A phenylalanine near the N-terminus of the target, a bacterial RelE/ParE family toxin, marks this site. It lies on a strand leading into a helix, offering a nanobody both an aromatic ring to pack against and a backbone to hydrogen-bond with.

Target: MNHHILFTPQALEDLAQLDTPVAKRIIEKIQWLAEHLDQIQPETLTGAFANLYKLRVGHWRILYTIDAAQSQLTIHVIAHRRNVYKT

Starting nanobody: QVQLQESGGGLVQAGGSLRLSCAASAALSSLHYVGWYRQAPGKERAAAAAASPTFPASAADSVKGRFTISRDNAKNTVYLQMNSLKPEDTAVYYCAALGLDPRRRAYWGQGTQVTVSS

This is the structural model for those sequences.
């Protein structure tokens, strides 16, 4: 089943700040995730962020949630791996 | 580079309908993602609906079944059909898009006010 993708305002702005080749690679991986989510075991975060999943693209991390009943992915944050968990 | 212009907002009674338009100055095929966002008084701006690179479109849970996003490639316009409007839908509605322009990949419109009276 192909999941539908929403970007939060934060995620849209995060994506806009990346170099074009990096942004394209991340968008392509998010599209791949939406197409294959039923076939993979998403990686969860721990602690206070246990309801978020993490997708890895090179040095970048994409934090997202899944609404399986609605077949929807919501992209919340796109950040460099060293900046994951910053408030 | 890319300009987005919303229109179609206004005052409507609860239970009514409105159709918002977002006209783009570039071909919609050059945009990876177009979405509608809204900001109610005292709230953060949140996604309301989106058109992905693949259809069909998505809608946020709070508006599911009432709002429908669509596009007209010939007019470079994305629409938000809003039905069964409730006072809680009162907000400024923005359209936003991602493009591949190296200097500006995210574009936002100026916003259009929707007010739903009881």
């Amino acid at each position: 089943m192909n999941h539908h993708i929403l970007f939060t305002p934060q995620a849209l702005e995060d994506l806009a700040q990346l170099d074009t080749p990096v942004a394209k690679r991340i968008i392509e991986k998010i599209q791949w995730l939406a197409e294959h989510l039923d076939q993979i075991q998403p990686e969860t975060l721990t602690g206070a962020f246990a309801n978020l999943y993490k997708l890895r693209v090179g040095h970048w991390r994409i934090l997202y949630t899944i609404d399986a009943a609605q077949s929807q992915l919501t992209i919340h944050v796109i950040a460099h791996r060293r900046n994951v968990y910053k408030t | 580079q890319v300009q987005l212009q919303e229109s179609g907002g206004g005052l409507v009674q609860a239970g009514g309908s409105l159709r918002l338009s977002c006209a783009a100055s570039a071909a919609l095929s050059s945009l990876h993602y177009v979405g509608w966002y809204r900001q109610a008084p005292g709230k953060e701006r949140a996604a309301a609906a989106a058109a992905s690179p693949t259809f069909p479109a998505s809608a946020a849970d709070s508006v599911k079944g009432r709002f429908t996003i669509s596009r007209d490639n010939a007019k470079n316009t994305v629409y938000l059909q809003m039905n069964s409007l409730k006072p809680e839908d009162t907000a400024v509605y923005y359209c936003a898009a991602l493009g591949l322009d190296p200097r500006r990949r995210a574009y936002w419109g100026q916003g259009t006010q929707v007010t739903v009276s009881s």

All structures and outcomes here come from computer predictions, and none has been measured. Numbering is sequential along each chain, without an antibody scheme.

At the start, binder Y33 (CDR1) and Y37 (framework) hydrogen-bond to the backbone of target F7, and Y33 also packs against it. Framework Y37, R45 and W108 surround target P9, while CDR3 L98 covers target L12 and L15. Each step makes substitutions in the incumbent, the best design so far.

With S58Y/A96Y, computed binding goes down sharply. Binder S58 (CDR2) lay against target H4 and L6, and A96 (CDR3) grazed target L12. The variant has no reliable pose, perhaps because a tyrosine ring overfills one of these spaces.

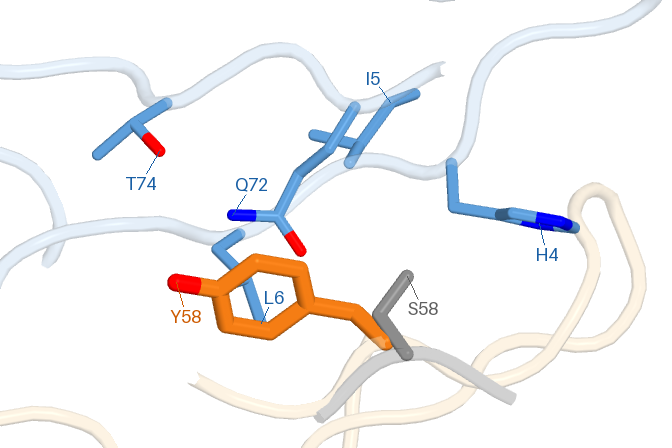
S58Y overlaid on the earlier pose near target H4 and L6, with the old side chain gray, the new one orange and target residues blue. These views use one predicted model apiece and draw its polar contacts as dashes; the description keeps to bonds found in a majority of the models.

Y33V/R105P reduces predicted binding. Valine cannot make the tyrosine's hydrogen bond to target F7, and proline constrains CDR3 where R105 brushed target A16. Either could explain why the model no longer places the binder with confidence.

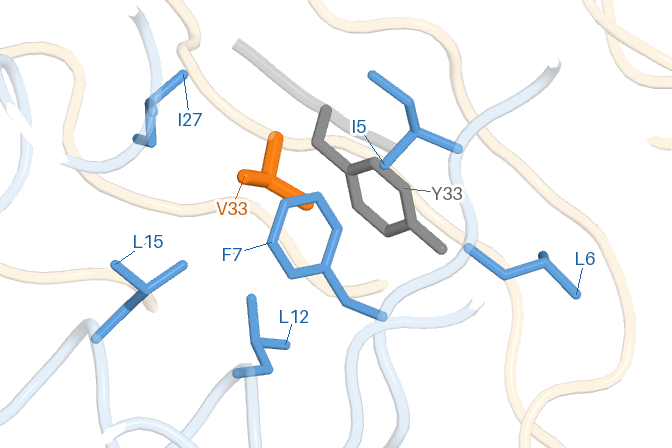
Y33V beside target F7 and L12.

A50V/A59L/R105V underperforms badly in silico. The original residues only skimmed the target: A50 at I5 and L6, A59 at Q72, and R105 at A16. Enlarging the CDR2 alanines may crowd the strands, but no dependable pose confirms it.

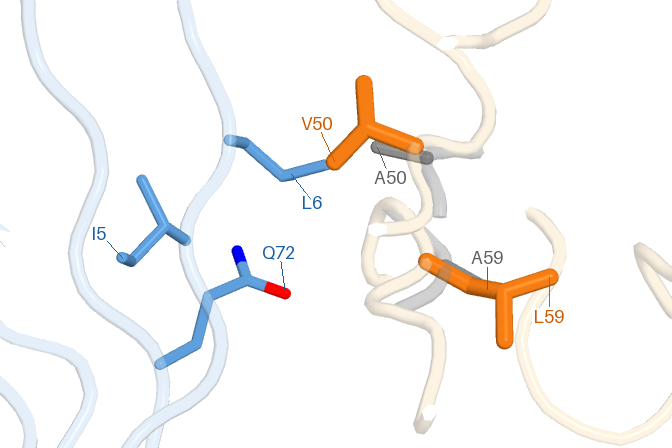
A50V/A59L overlaid on the earlier pose near target I5, L6 and Q72.

Y33M/L100N leaves predicted binding essentially unchanged. Methionine loses the hydrogen bond but packs on target F7 and L12. In CDR3, N100 makes a backbone hydrogen bond to target T20, and binder H32 meets target I27. These gains may offset the loss, and the starting design stays the incumbent.

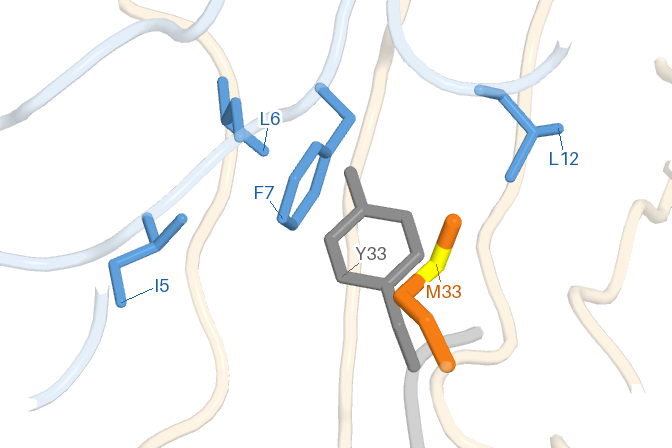
Y33M beside target F7 and L12.

For L98F/R105V, predicted affinity is much lower and the pose is uncertain. Binder L98 fitted against target L12 and L15, where a rigid ring may sit poorly, although the accompanying valine could also be responsible.

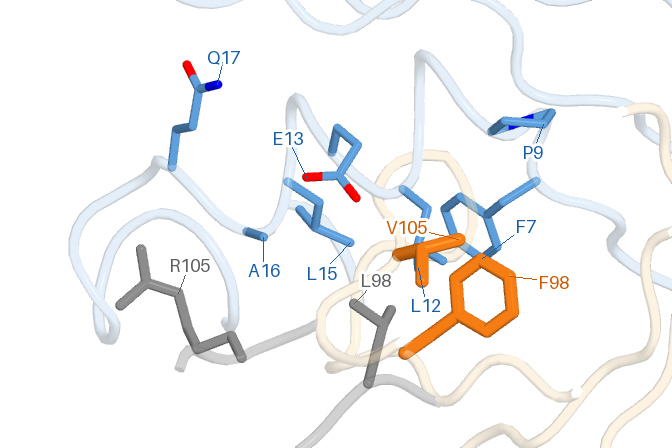
L98F/R105V overlaid on the earlier pose near target L12, L15 and A16.

R105K/A106P is predicted to diminish binding. Both CDR3 positions lay lightly against target A16, with A106 also near target L12. Lysine keeps the charge, whereas proline removes a backbone NH and might distort the loop. No convincing pose emerges.

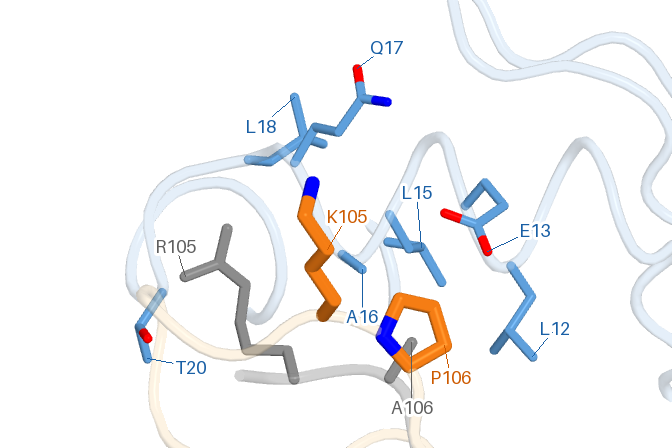
R105K/A106P beside target L12 and A16.

Y33F/S58D also lowers computed binding, leaving the binder's placement unresolved. Phenylalanine lacks the hydroxyl for bonding to target F7, but methionine showed that this bond can be spared. Aspartate's charge against target H4 and nonpolar L6 is another plausible cost.

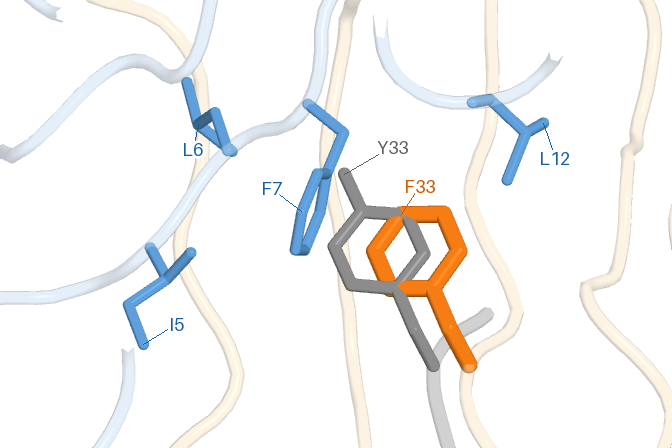
Y33F beside target F7.

After Y33L/P56R, predicted affinity is about level. Leucine still packs on target F7, while CDR2 position 56 trades a glancing contact with target H4 for one with target N2. Binder H32 gains target I27 and L100 bonds to target T20, but S58 loses target L6 and L98 loses target L12. The incumbent stands.

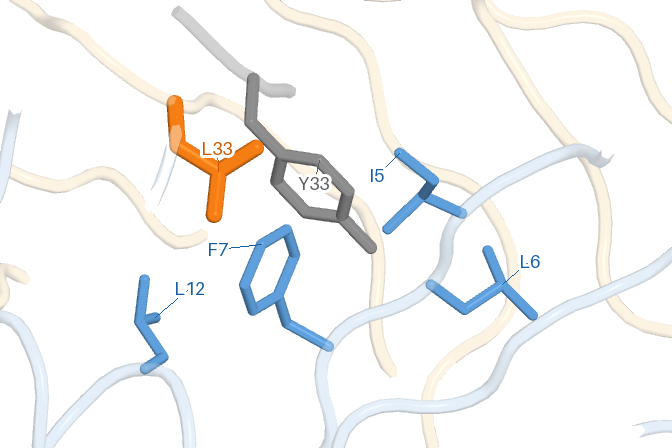
Y33L beside target F7.

F55W/A106L improves predicted binding and becomes the incumbent. Binder F55 (CDR2) had no steady contact, whereas W55 packs into a patch of target I5, F7, I27 and Q31 and hydrogen-bonds to Q31. L106 rests on target L12 and E13, where alanine offered little. Both changes plausibly bury more nonpolar surface, and their contributions are not separated.

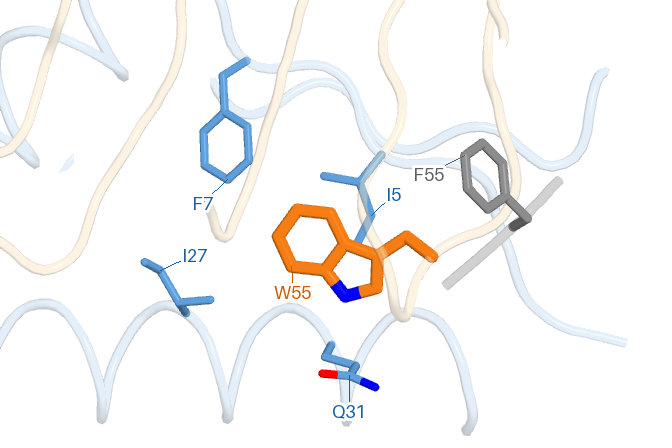
F55W near target I5, F7, I27 and Q31, with the old binder overlaid on the new pose.

S58T/R105G outperforms that design in silico and is carried forward. Threonine keeps the packing on target H4 and L6 with an added methyl group. In the preceding design, R105 had come to hydrogen-bond with the backbone of target L15, A16 and L18. Glycine gives this up, but neighboring R104 gains a bond to the L18 backbone, perhaps helped by a more flexible loop. Binder A57, K64 and W108 also lose contacts, so the contacts alone do not explain the gain.

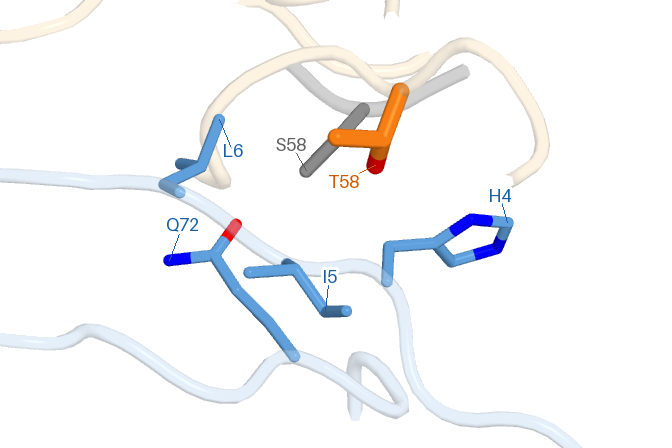
S58T beside target H4 and L6.

With Y33W/R104L/L106F, predicted binding is greatly reduced and no stable placement is found. Leucine cannot reproduce R104's hydrogen bonds to the backbone of target A16, Q17 and L18. The larger rings may also crowd target L12, which both Y33 and L106 touched.

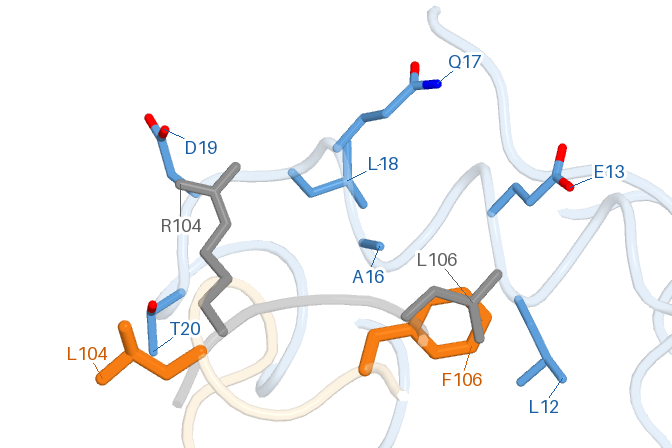
R104L/L106F beside target L12, E13, A16 and L18.

Y33D/L98F sends computed binding far down. Aspartate puts a charge where tyrosine covered target F7 and L12, and phenylalanine replaces the leucine on target L15 and A16. Without a trustworthy pose, burial of charge and crowding remain conjectures.

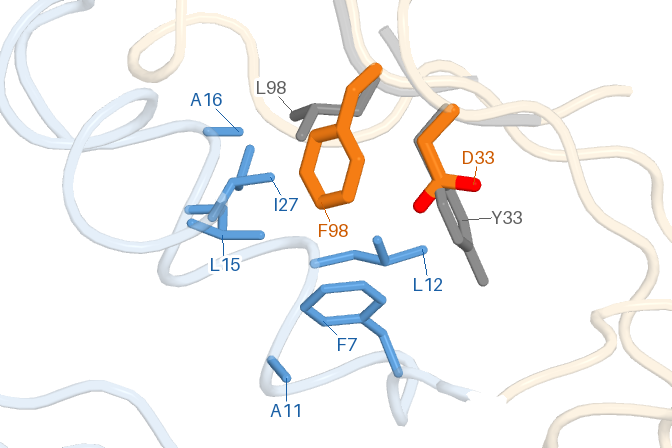
Y33D/L98F overlaid on the earlier pose near target F7, L12 and L15.

Predicted binding is about the same for W55F/D101N, which is not kept. Phenylalanine now covers the same target I5, F7, I27 and Q31 as tryptophan, suggesting that either ring suffices in this background. In CDR3, D101 hydrogen-bonded to target T20, while asparagine only brushes target T20 and K24. Binder T54 also loses a hydrogen bond to target Q31.

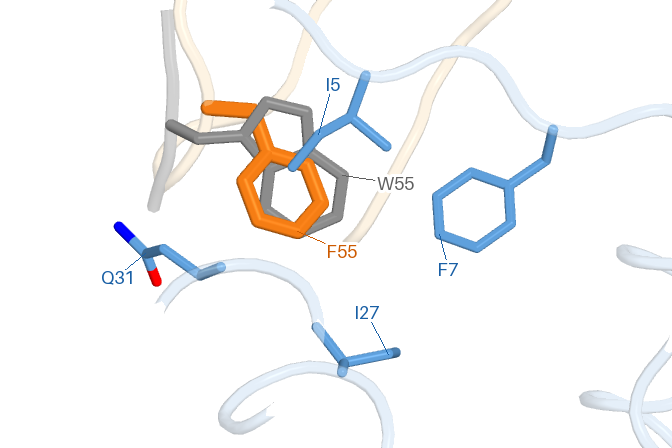
W55F against target I5, F7, I27 and Q31.

T54N/A59N likewise leaves predicted affinity roughly unchanged, and the incumbent remains. Neither CDR2 asparagine holds a contact, so T54's hydrogen bonds to target Q31 disappear, as does T58's packing on target H4 and L6. Possible compensation comes from binder Y37 packing on target F7, and from binder D61 no longer lying near the like charge of target D67.

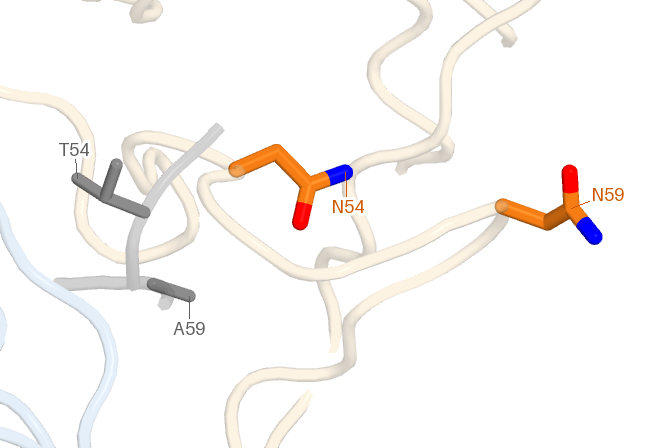
T54N/A59N, with the old binder overlaid on the new pose and no target residue close enough to draw.

Y33R/D101E is predicted to diminish binding severely, and the pose becomes unreliable. Arginine brings a charge to the nonpolar surface of target F7 and L12, while the longer glutamate may miss D101's hydrogen bond to target T20.

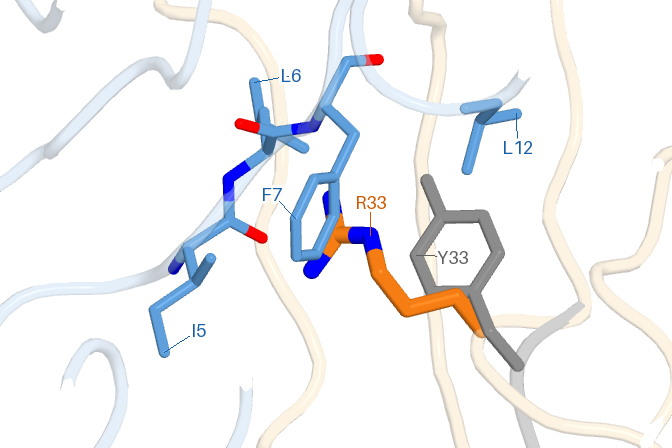
Y33R overlaid on the earlier pose near target F7 and L12.

For L31F/S52G/W55F, computed binding goes up, making this the incumbent. Positions 31 (CDR1) and 52 (CDR2) have no steady target contact before or after, and F55 occupies the tryptophan's patch. Binder Y33 regains its hydrogen bond to the target F7 backbone, and L98 again packs on target L12. The substitutions may act indirectly by reshaping the loops.

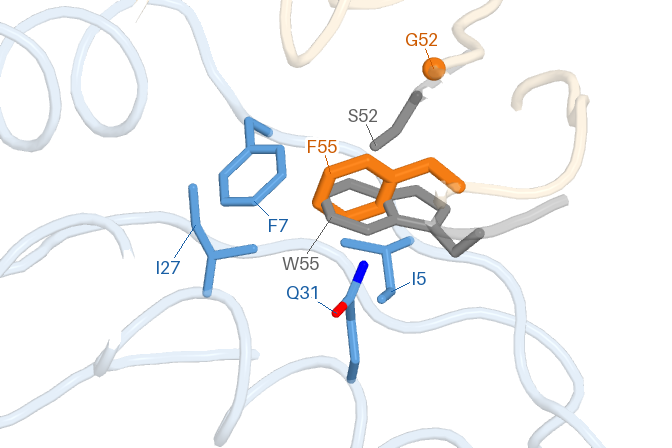
S52G/W55F near target I5, F7, I27 and Q31.

A59V/A96G strongly reduces predicted binding. V59 gains a backbone hydrogen bond to target Q72 and Y33 reaches target L6, but G96 loses alanine's light touch on target L12. Further along CDR3, L100 and D101 release target T20, and D101 loses its salt bridge to target K24. Glycine may loosen the base of the loop, though valine could instead shift the whole binder.

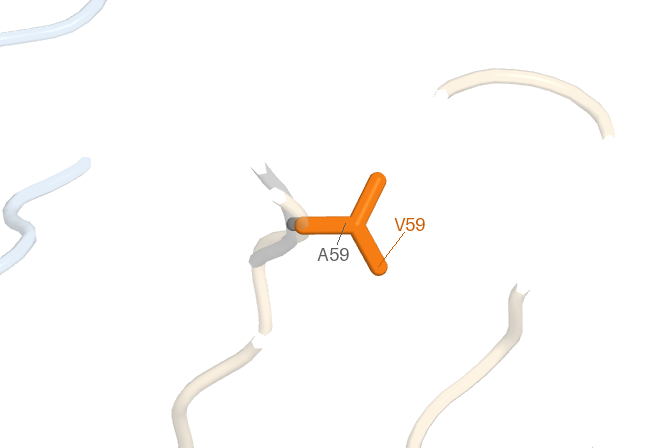
A59V, with no target residue close enough to draw.

The best design is therefore the one reached with L31F/S52G/W55F. It differs from the start by L31F/S52G/S58T/R105G/A106L, with position 55 back to phenylalanine. Its modelled interface is confident, and its predicted affinity is much higher than the starting design's.

Final nanobody: QVQLQESGGGLVQAGGSLRLSCAASAALSSFHYVGWYRQAPGKERAAAAAAGPTFPATAADSVKGRFTISRDNAKNTVYLQMNSLKPEDTAVYYCAALGLDPRRGLYWGQGTQVTVSS

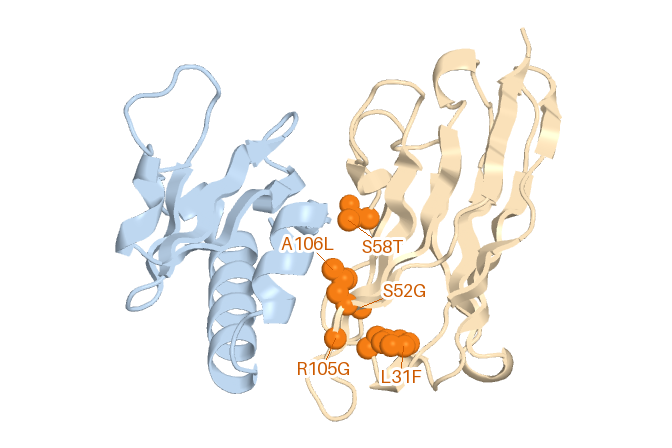
The final complex, with the target pale blue, the binder pale orange and side chains that differ from the start as orange spheres.

The predictions favor a binder that covers target F7, P9 and L12 with nonpolar side chains and hydrogen-bonds to the F7 backbone. Binder Y33 and Y37 do both, with framework R45 and W108 on target P9. Methionine or leucine at 33 is tolerated in the pairings tried. An aromatic ring at 55 suits the target's I5/F7/I27/Q31 patch, a small uncharged residue at 58 suits target H4 and L6, and leucines at 98 and 106 suit the helix around target L12. At the polar edge, binder R104 bonds to the backbone of target A16 and L18, aided perhaps by G105, while D101 pairs with target K24 and appears more replaceable.

The predictions disfavor variants with charge or tryptophan at 33, phenylalanine at 98 or 106, tyrosine or aspartate at 58, proline at 105 or 106, or changes to A96. Each was tried alongside other substitutions, so these cautions are inferences from combinations.